# A nanobody against a cystatin-B-like protein

The target, cystatin-B-like isoform X1 from *Mobula hypostoma*, presents a chemically mixed site. Hydrophobic patches on a helix, a sheet and a loop lie among charged and hydroxyl-bearing side chains, so a binder must cover the former without stranding the latter. All structures here are computed, and every verdict on binding is a prediction rather than a measurement.

Target sequence: MEGQTGTEQIVGGLSSPKKANGDIQAIVELMSSACSVKPAVEKDMDMKLKEYDAKLYCTQVVAGTMYYIKIHIGPGDECIHVKIFIPLPNLGQDTCFGGTQKHKKLSDPIIGF

Starting nanobody: QVQLQESGGGLVQAGGSLRLSCAASGSVSRILEMGWYRQAPGKEREFVAGILSDGEINYADSVKGRFTISRDNDTVYLQMNSLKPEDTAVYYCAAQILIIGRINSIGDYWGQGTQVTVSS

In silico complex, binder last:
């Protein structure tokens, strides 16, 4: 169920959730002048994060790709959801980190924000 | 470094079909997204179709139902059916590559382009 078409379905919704892999873990660890994800998350949380394991993600197509990623931070099933924008190649990268939702459980659904 | 090589462009009659290919080579680590863009004379480069490493696909509205993107490893294809004169453009392949090192970043790479000309 990978190939989707139809801009109307994408405009209002997120993809089905998928298991995070090494690529998604690397995305939540992006560190460049335009995109320093973990530092921004830690600033939002006002704490350093020792556990920081991406578990699930959804995507949304918006002149690039918006990633909504569930990150396990412990203890137990404590998670956060983060929003990261990767713009289309034609425009380069403008904005990378878009926010954090705190106090999520592993079982909570990923919902756009 | 990474190189993208397009092939498959040419001259075709309206209603016809073409298949474009783009092979990525070089110091390729992880390709997050590959896709096709096009630029007609006097116009801005526009997105045509893209495929993420996880298989999610997106099309521009103007090509939906006529074009199909697919990917096999580091090669991406664009099957263009029911071609119209307004599809005439230089078609560019592009890739977003995740660069993993002391810091992680995104690199954007472009091919040289291939001309597609659709005659009426």
């Amino acid at each position: 169920m990978e190939g989707q078409t139809g801009t109307e379905q994408i405009v209002g919704g997120l993809s089905s959730p998928k298991k995070a892999n090494g690529d998604i873990q690397a995305i939540v660890e992006l560190m460049s002048s335009a995109c320093s994800v973990k530092p921004a998350v830690e600033k939002d949380m006002d704490m350093k994060l020792k556990e920081y394991d991406a578990k699930l993600y959804c995507t949304q197509v918006v002149a690039g790709t918006m990633y909504y990623i569930k990150i396990h931070i412990g203890p137990g099933d404590e998670c956060i959801h983060v929003k990261i924008f990767i713009p289309l190649p034609n425009l380069g990268q403008d904005t990378c980190f878009g926010g954090t939702q705190k106090h999520k459980k592993l079982s909570d659904p990923i919902i756009g924000f | 470094q990474v190189q993208l090589q397009e092939s498959g462009g040419g001259l075709v009659q309206a209603g016809g079909s073409l298949r474009l290919s783009c092979a990525a080579s070089g110091s390729v680590s992880r390709i997050l997204e590959m896709g096709w863009y096009r630029q007609a004379p006097g116009k801005e480069r526009e997105f045509v179709a893209g495929i993420l490493s996880d298989g999610e696909i997106n099309y521009a509205d103007s090509v939906k139902g006529r074009f199909t993107i697919s990917r096999d490893n580091d090669t991406v294809y664009l099957q263009m059916n029911s071609l119209k004169p307004e599809d005439t453009a230089v078609y560019y392949c592009a890739a977003q590559i995740l660069i993993i090192g002391r810091i992680n970043s995104i690199g954007d790479y472009w091919g040289q382009g291939t001309q597609v000309t659709v005659s009426s």

Residues are numbered sequentially along each chain, not by an antibody convention. Replacements are always in the binder.

## 1. L52N

The L52N design is predicted to perform better than the starting nanobody. In CDR2, leucine grazes target T59, T65 and Y67, while asparagine grazes V61 and T65. The pose shifts: binder E56 and N58 gain hydrogen bonds to target T59 and the V62 backbone, respectively. The benefit probably comes from this reseating, and L52N is kept.

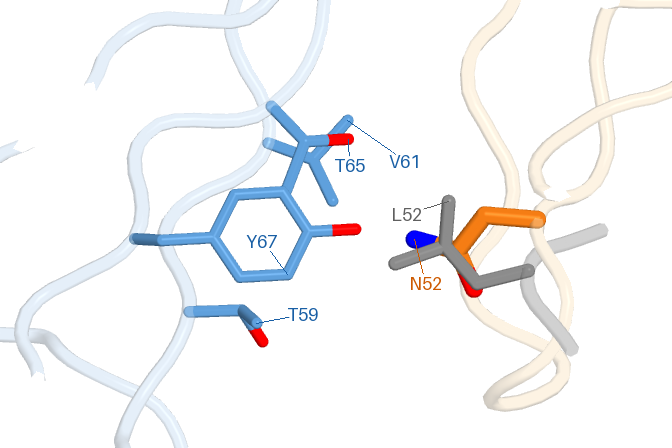
L52N near target T59, V61, T65 and Y67, with the old side chain gray, the new one orange and target residues blue. Dashes in these pictures mark polar contacts in a single prediction; the text follows the consensus of the predictions, so the two can differ.

## 2. I106V

With I106V, predicted binding stays about level with the best design so far. The shorter CDR3 side chain still meets target L30 but loses I86, apparently at little cost. It is not adopted.

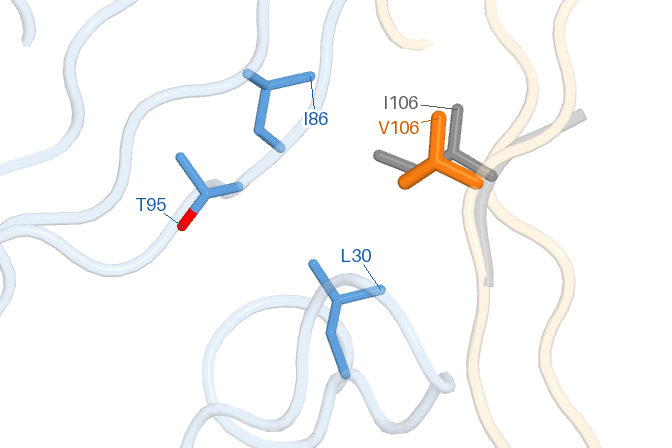
I106V near target L30, I86 and T95.

## 3. I57N+N104G+I106V

Against the best design so far, I57N+N104G+I106V loses heavily on predicted affinity. Binder N104 had hydrogen-bonded to the backbones of target A26 and M31; glycine makes neither bond. The pose shifts, and binder L98, I100 and V106 lose their target contacts, while position 57 stays peripheral. Glycine's flexibility may loosen CDR3, though its effect is not isolated.

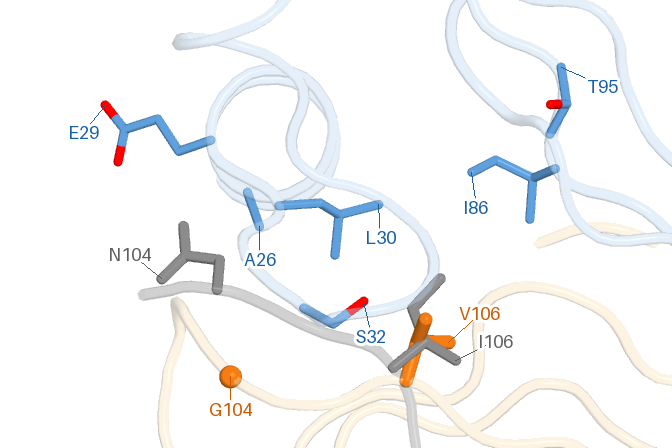
N104G and I106V near target A26, E29, L30, S32 and I86.

## 4. E33F+I97V+I103T

The E33F+I97V+I103T design is predicted to outperform the best so far. In CDR1, glutamate rested against target L88; phenylalanine covers both L88 and P89, a natural match for this nonpolar loop. In CDR3, position 97 makes no steady contact and T103 still meets target M31. The ring is the likeliest contributor, although it is not tested alone. All three replacements are kept.

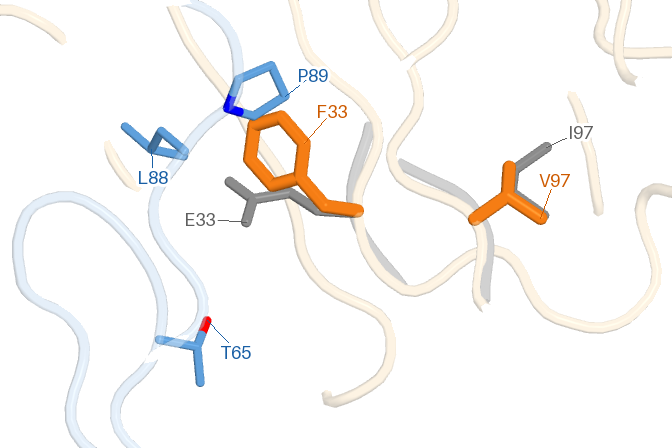
E33F and I97V, with target T65, L88 and P89.

## 5. I106V

When I106V is tried on this new background, predicted binding hardly moves. Valine now reaches both target L30 and I86, as isoleucine does, suggesting that either branched side chain serves. The design retains isoleucine.

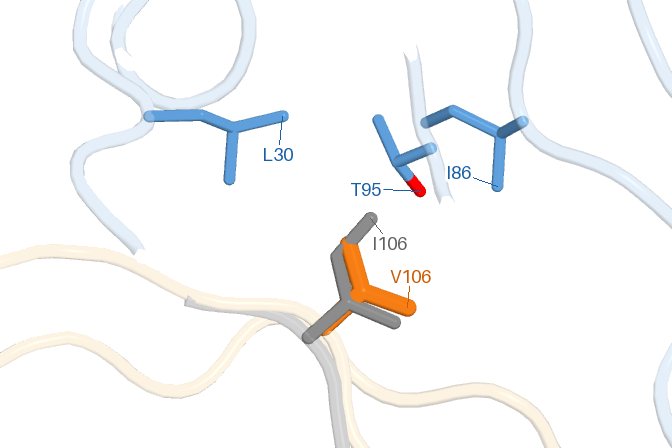
I106V beside target L30, I86 and T95.

## 6. E56D+L98E+S105Q

E56D+L98E+S105Q falls far behind the best design so far in predicted affinity. No reliable complex emerges, so only the old contacts offer clues. Binder L98 lay against target D23, A26 and I27, where glutamate would bring charge to a nonpolar patch beside another acid. Aspartate at 56 may also be too short to bond to target T59. Binder S105 only brushed target L30.

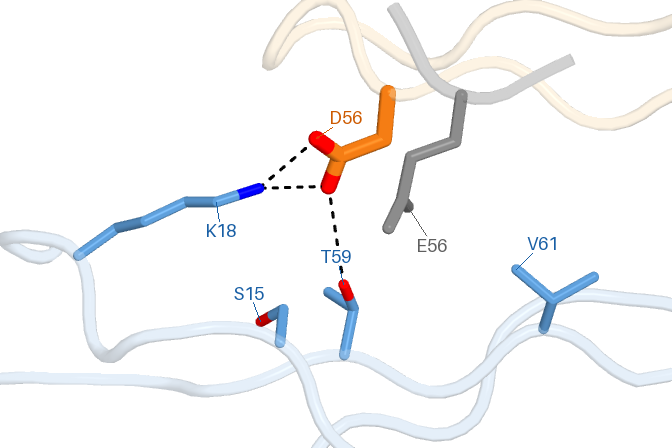
E56D near target S15, K18, T59 and V61.

## 7. N52Y+I100T+N104R+I106L

The N52Y+I100T+N104R+I106L design is predicted to perform far worse than the best so far. Binder R104 gains a salt bridge to target E29 but gives up the hydrogen bond to A26. Binder Y52 still bonds to target T65, L106 keeps its partners, and T100 makes no steady contact. Binder E56 leaves target T59 and V61 for K18, perhaps displaced by the tyrosine. New salt bridges evidently do not guarantee a better interface.

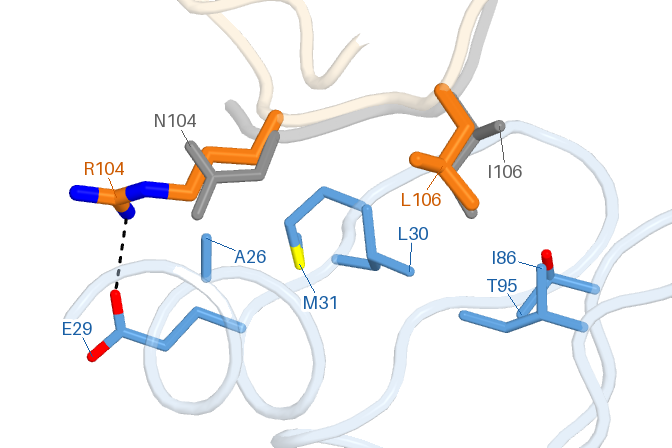
N104R and I106L near target A26, E29, L30, M31 and I86.

## 8. F33I+L98T+I106D+D108E

With F33I+L98T+I106D+D108E, predicted binding weakens sharply, and the model finds no dependable placement. The replacements remove the ring from target L88 and P89, shrink the leucine on the helix, put a charge where isoleucine met L30 and I86, and lengthen the acid beside P89. Lost hydrophobic coverage is a plausible common cause.

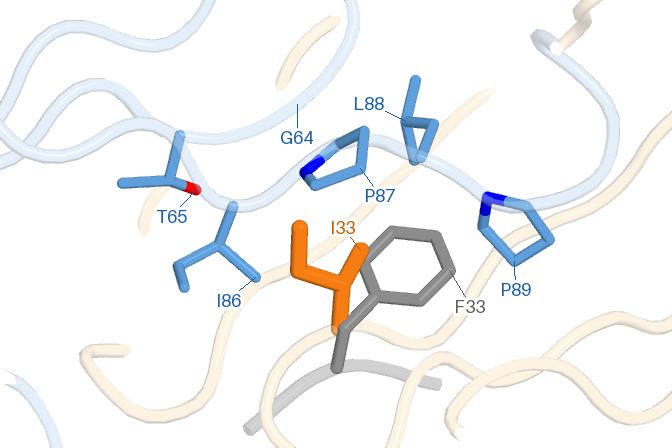
F33I near target G64, T65, I86, P87, L88 and P89.

## 9. N104V

Against the best design so far, N104V roughly ties on predicted affinity. Valine cannot hydrogen-bond to target A26 through its side chain, but it rests against A26, E29 and L30 and preserves the backbone bond to M31. The amide therefore seems dispensable. Asparagine stays.

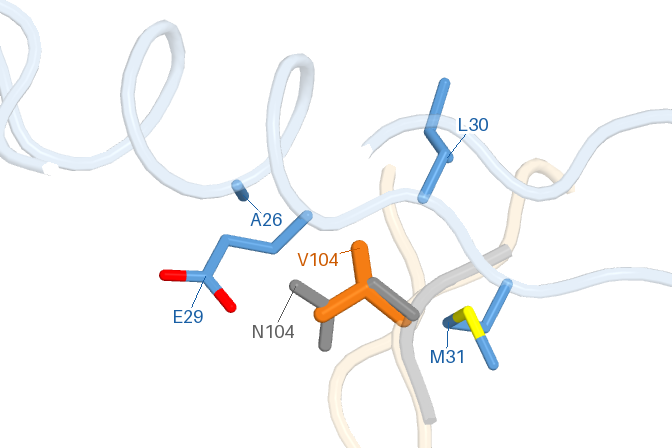
N104V near target A26, E29, L30 and M31.

## 10. S105Y

The S105Y design is predicted to perform on par with the best so far. Serine brushes target L30, and the much larger tyrosine only skims L30 and S32. This CDR3 position appears too peripheral to reward bulk, and the replacement is set aside.

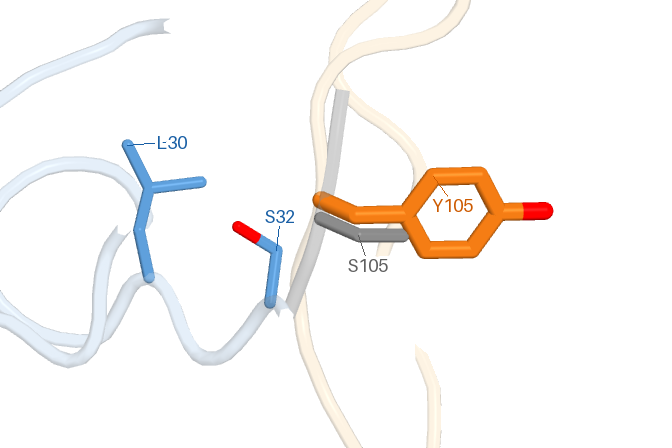
S105Y near target L30 and S32.

## 11. F33H+D54T+N104M+I106L

With F33H+D54T+N104M+I106L, predicted binding gets much worse. Histidine keeps target L88 but loses P89. In CDR2, threonine forfeits aspartate's salt bridge to target K18 and hydrogen bond to Y57. Binder M104 and L106 largely preserve their contacts, so suspicion falls mainly on the first two replacements.

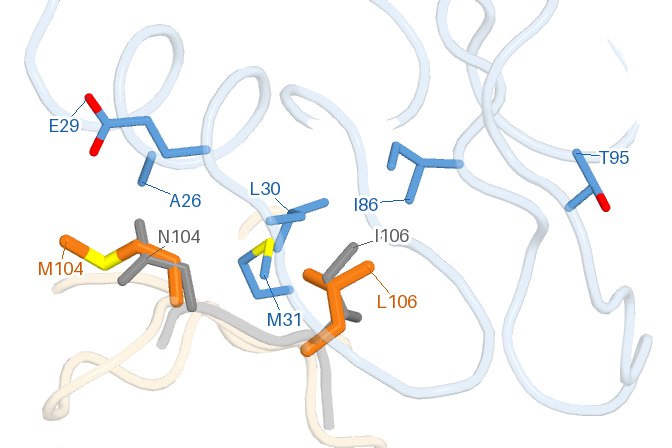
N104M and I106L near target A26, E29, L30, M31 and I86.

## 12. L98P

L98P loses to the best design so far on predicted affinity. Leucine fits against target D23, A26 and I27, whereas proline only grazes D23 and A26. Its shorter reach and constrained backbone probably both hinder the fit of CDR3 to the helix.

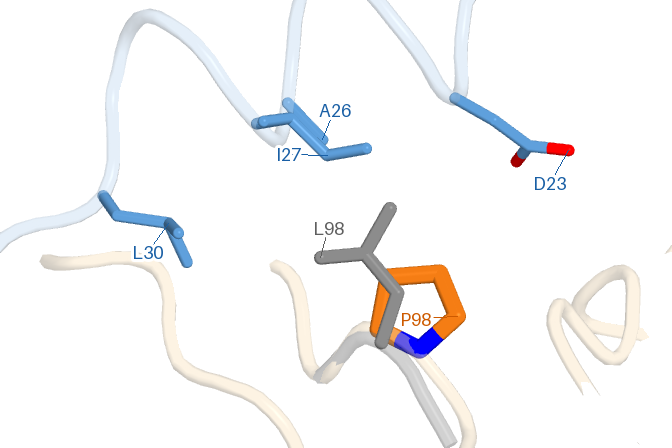
L98P near target D23, A26, I27 and L30.

## 13. D54L

The D54L design is predicted to perform worse than the best so far. Leucine finds target T59 but cannot replace the salt bridge to K18 or the hydrogen bond to Y57. Binder N52 also loses its bond to target T65. This single replacement suggests that the lysine and tyrosine favor a carboxylate partner.

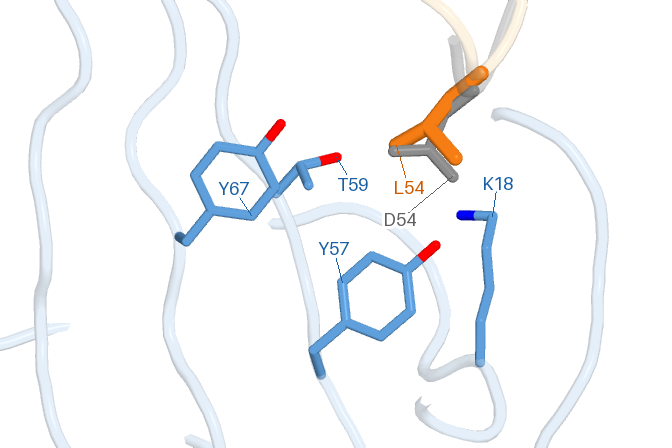
D54L near target K18, Y57, T59 and Y67.

## 14. E56I+L98K+S105Q

With E56I+L98K+S105Q, predicted binding drops steeply, leaving no trustworthy complex to inspect. Isoleucine at 56 cannot reproduce the hydrogen bond to target T59. Lysine at 98 might pair with target D23, but would sit poorly against A26 and I27. Both charges tried at 98 accompany large losses, though always alongside replacements at 56 and 105.

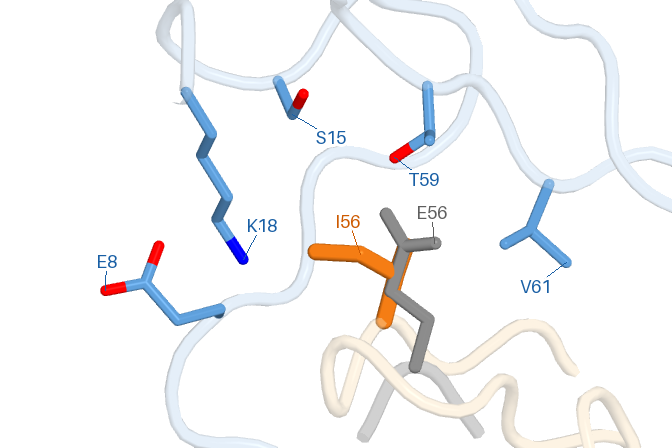
E56I near target E8, S15, K18, T59 and V61.

## 15. D54L+A94T+N104A

Against the best design so far, D54L+A94T+N104A loses on predicted affinity. Binder L54 touches target K18 and T59, again without polar bonds. Binder T94 still meets target P89, and A104 keeps the backbone bond to M31. The loss resembles that of D54L alone, suggesting that the other replacements matter little.

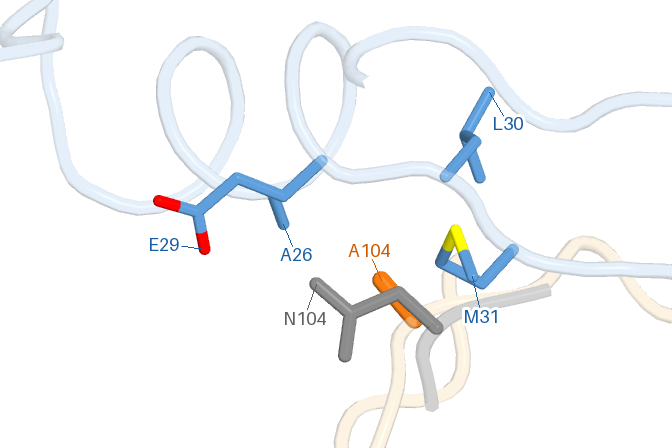
N104A near target A26, E29, L30 and M31.

## 16. I57L+N58Y+I106V+G107S

The I57L+N58Y+I106V+G107S design is predicted to perform better than the best so far. In CDR2, N58 touched target V61 and bonded to the V62 backbone. Tyrosine spans V61, G64 and L88 and hydrogen-bonds to T65 and the G64 backbone, suiting a surface both nonpolar and polar. Binder L57 only grazes the target, V106 keeps isoleucine's partners, and S107 makes no steady contact. Tyrosine is the probable source of the gain, though it is not isolated. All four are kept.

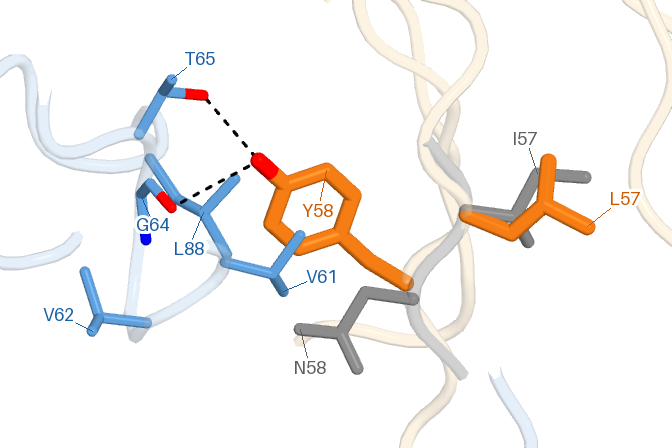
N58Y and I57L, with target V61, V62, G64, T65 and L88.

## What this target wants

The best design overall combines the replacements of designs 1, 4 and 16, and is predicted to bind far better than the starting nanobody.

Final nanobody: QVQLQESGGGLVQAGGSLRLSCAASGSVSRILFMGWYRQAPGKEREFVAGINSDGELYYADSVKGRFTISRDNDTVYLQMNSLKPEDTAVYYCAAQVLIIGRTNSVSDYWGQGTQVTVSS

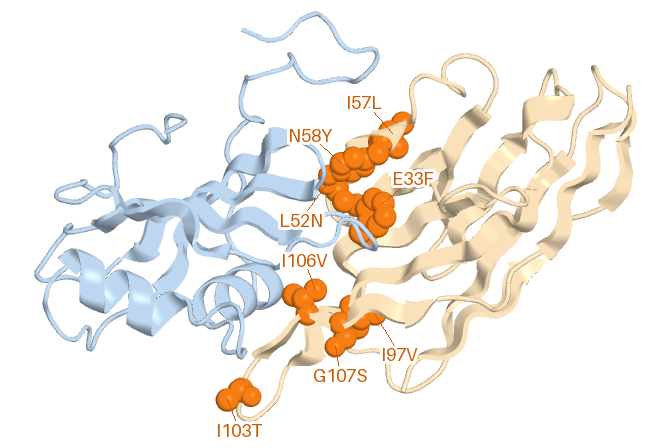
The final complex, with the target pale blue, the binder pale orange and side chains that differ from the start as orange spheres.

The predictions favor aromatic coverage of the target's L88–P89 loop, supplied by binder F33 and Y58 together with framework Y37, F47 and W110. On and beside the target helix, they favor leucine at binder position 98 and isoleucine or valine at 106. Position 104 accepts asparagine or valine, both of which preserve the backbone bond to target M31, while 105 tolerates serine or tyrosine.

Along the target sheet, the favored binder residues are polar: N52 for target T65, E56 for T59, and D54 for K18 and Y57.

The clearest replacements to avoid are proline at binder position 98 and leucine at 54. Charge at 98 or 106, glycine at 104 and loss of the phenylalanine at 33 also look unfavorable, although that evidence comes only from combined replacements.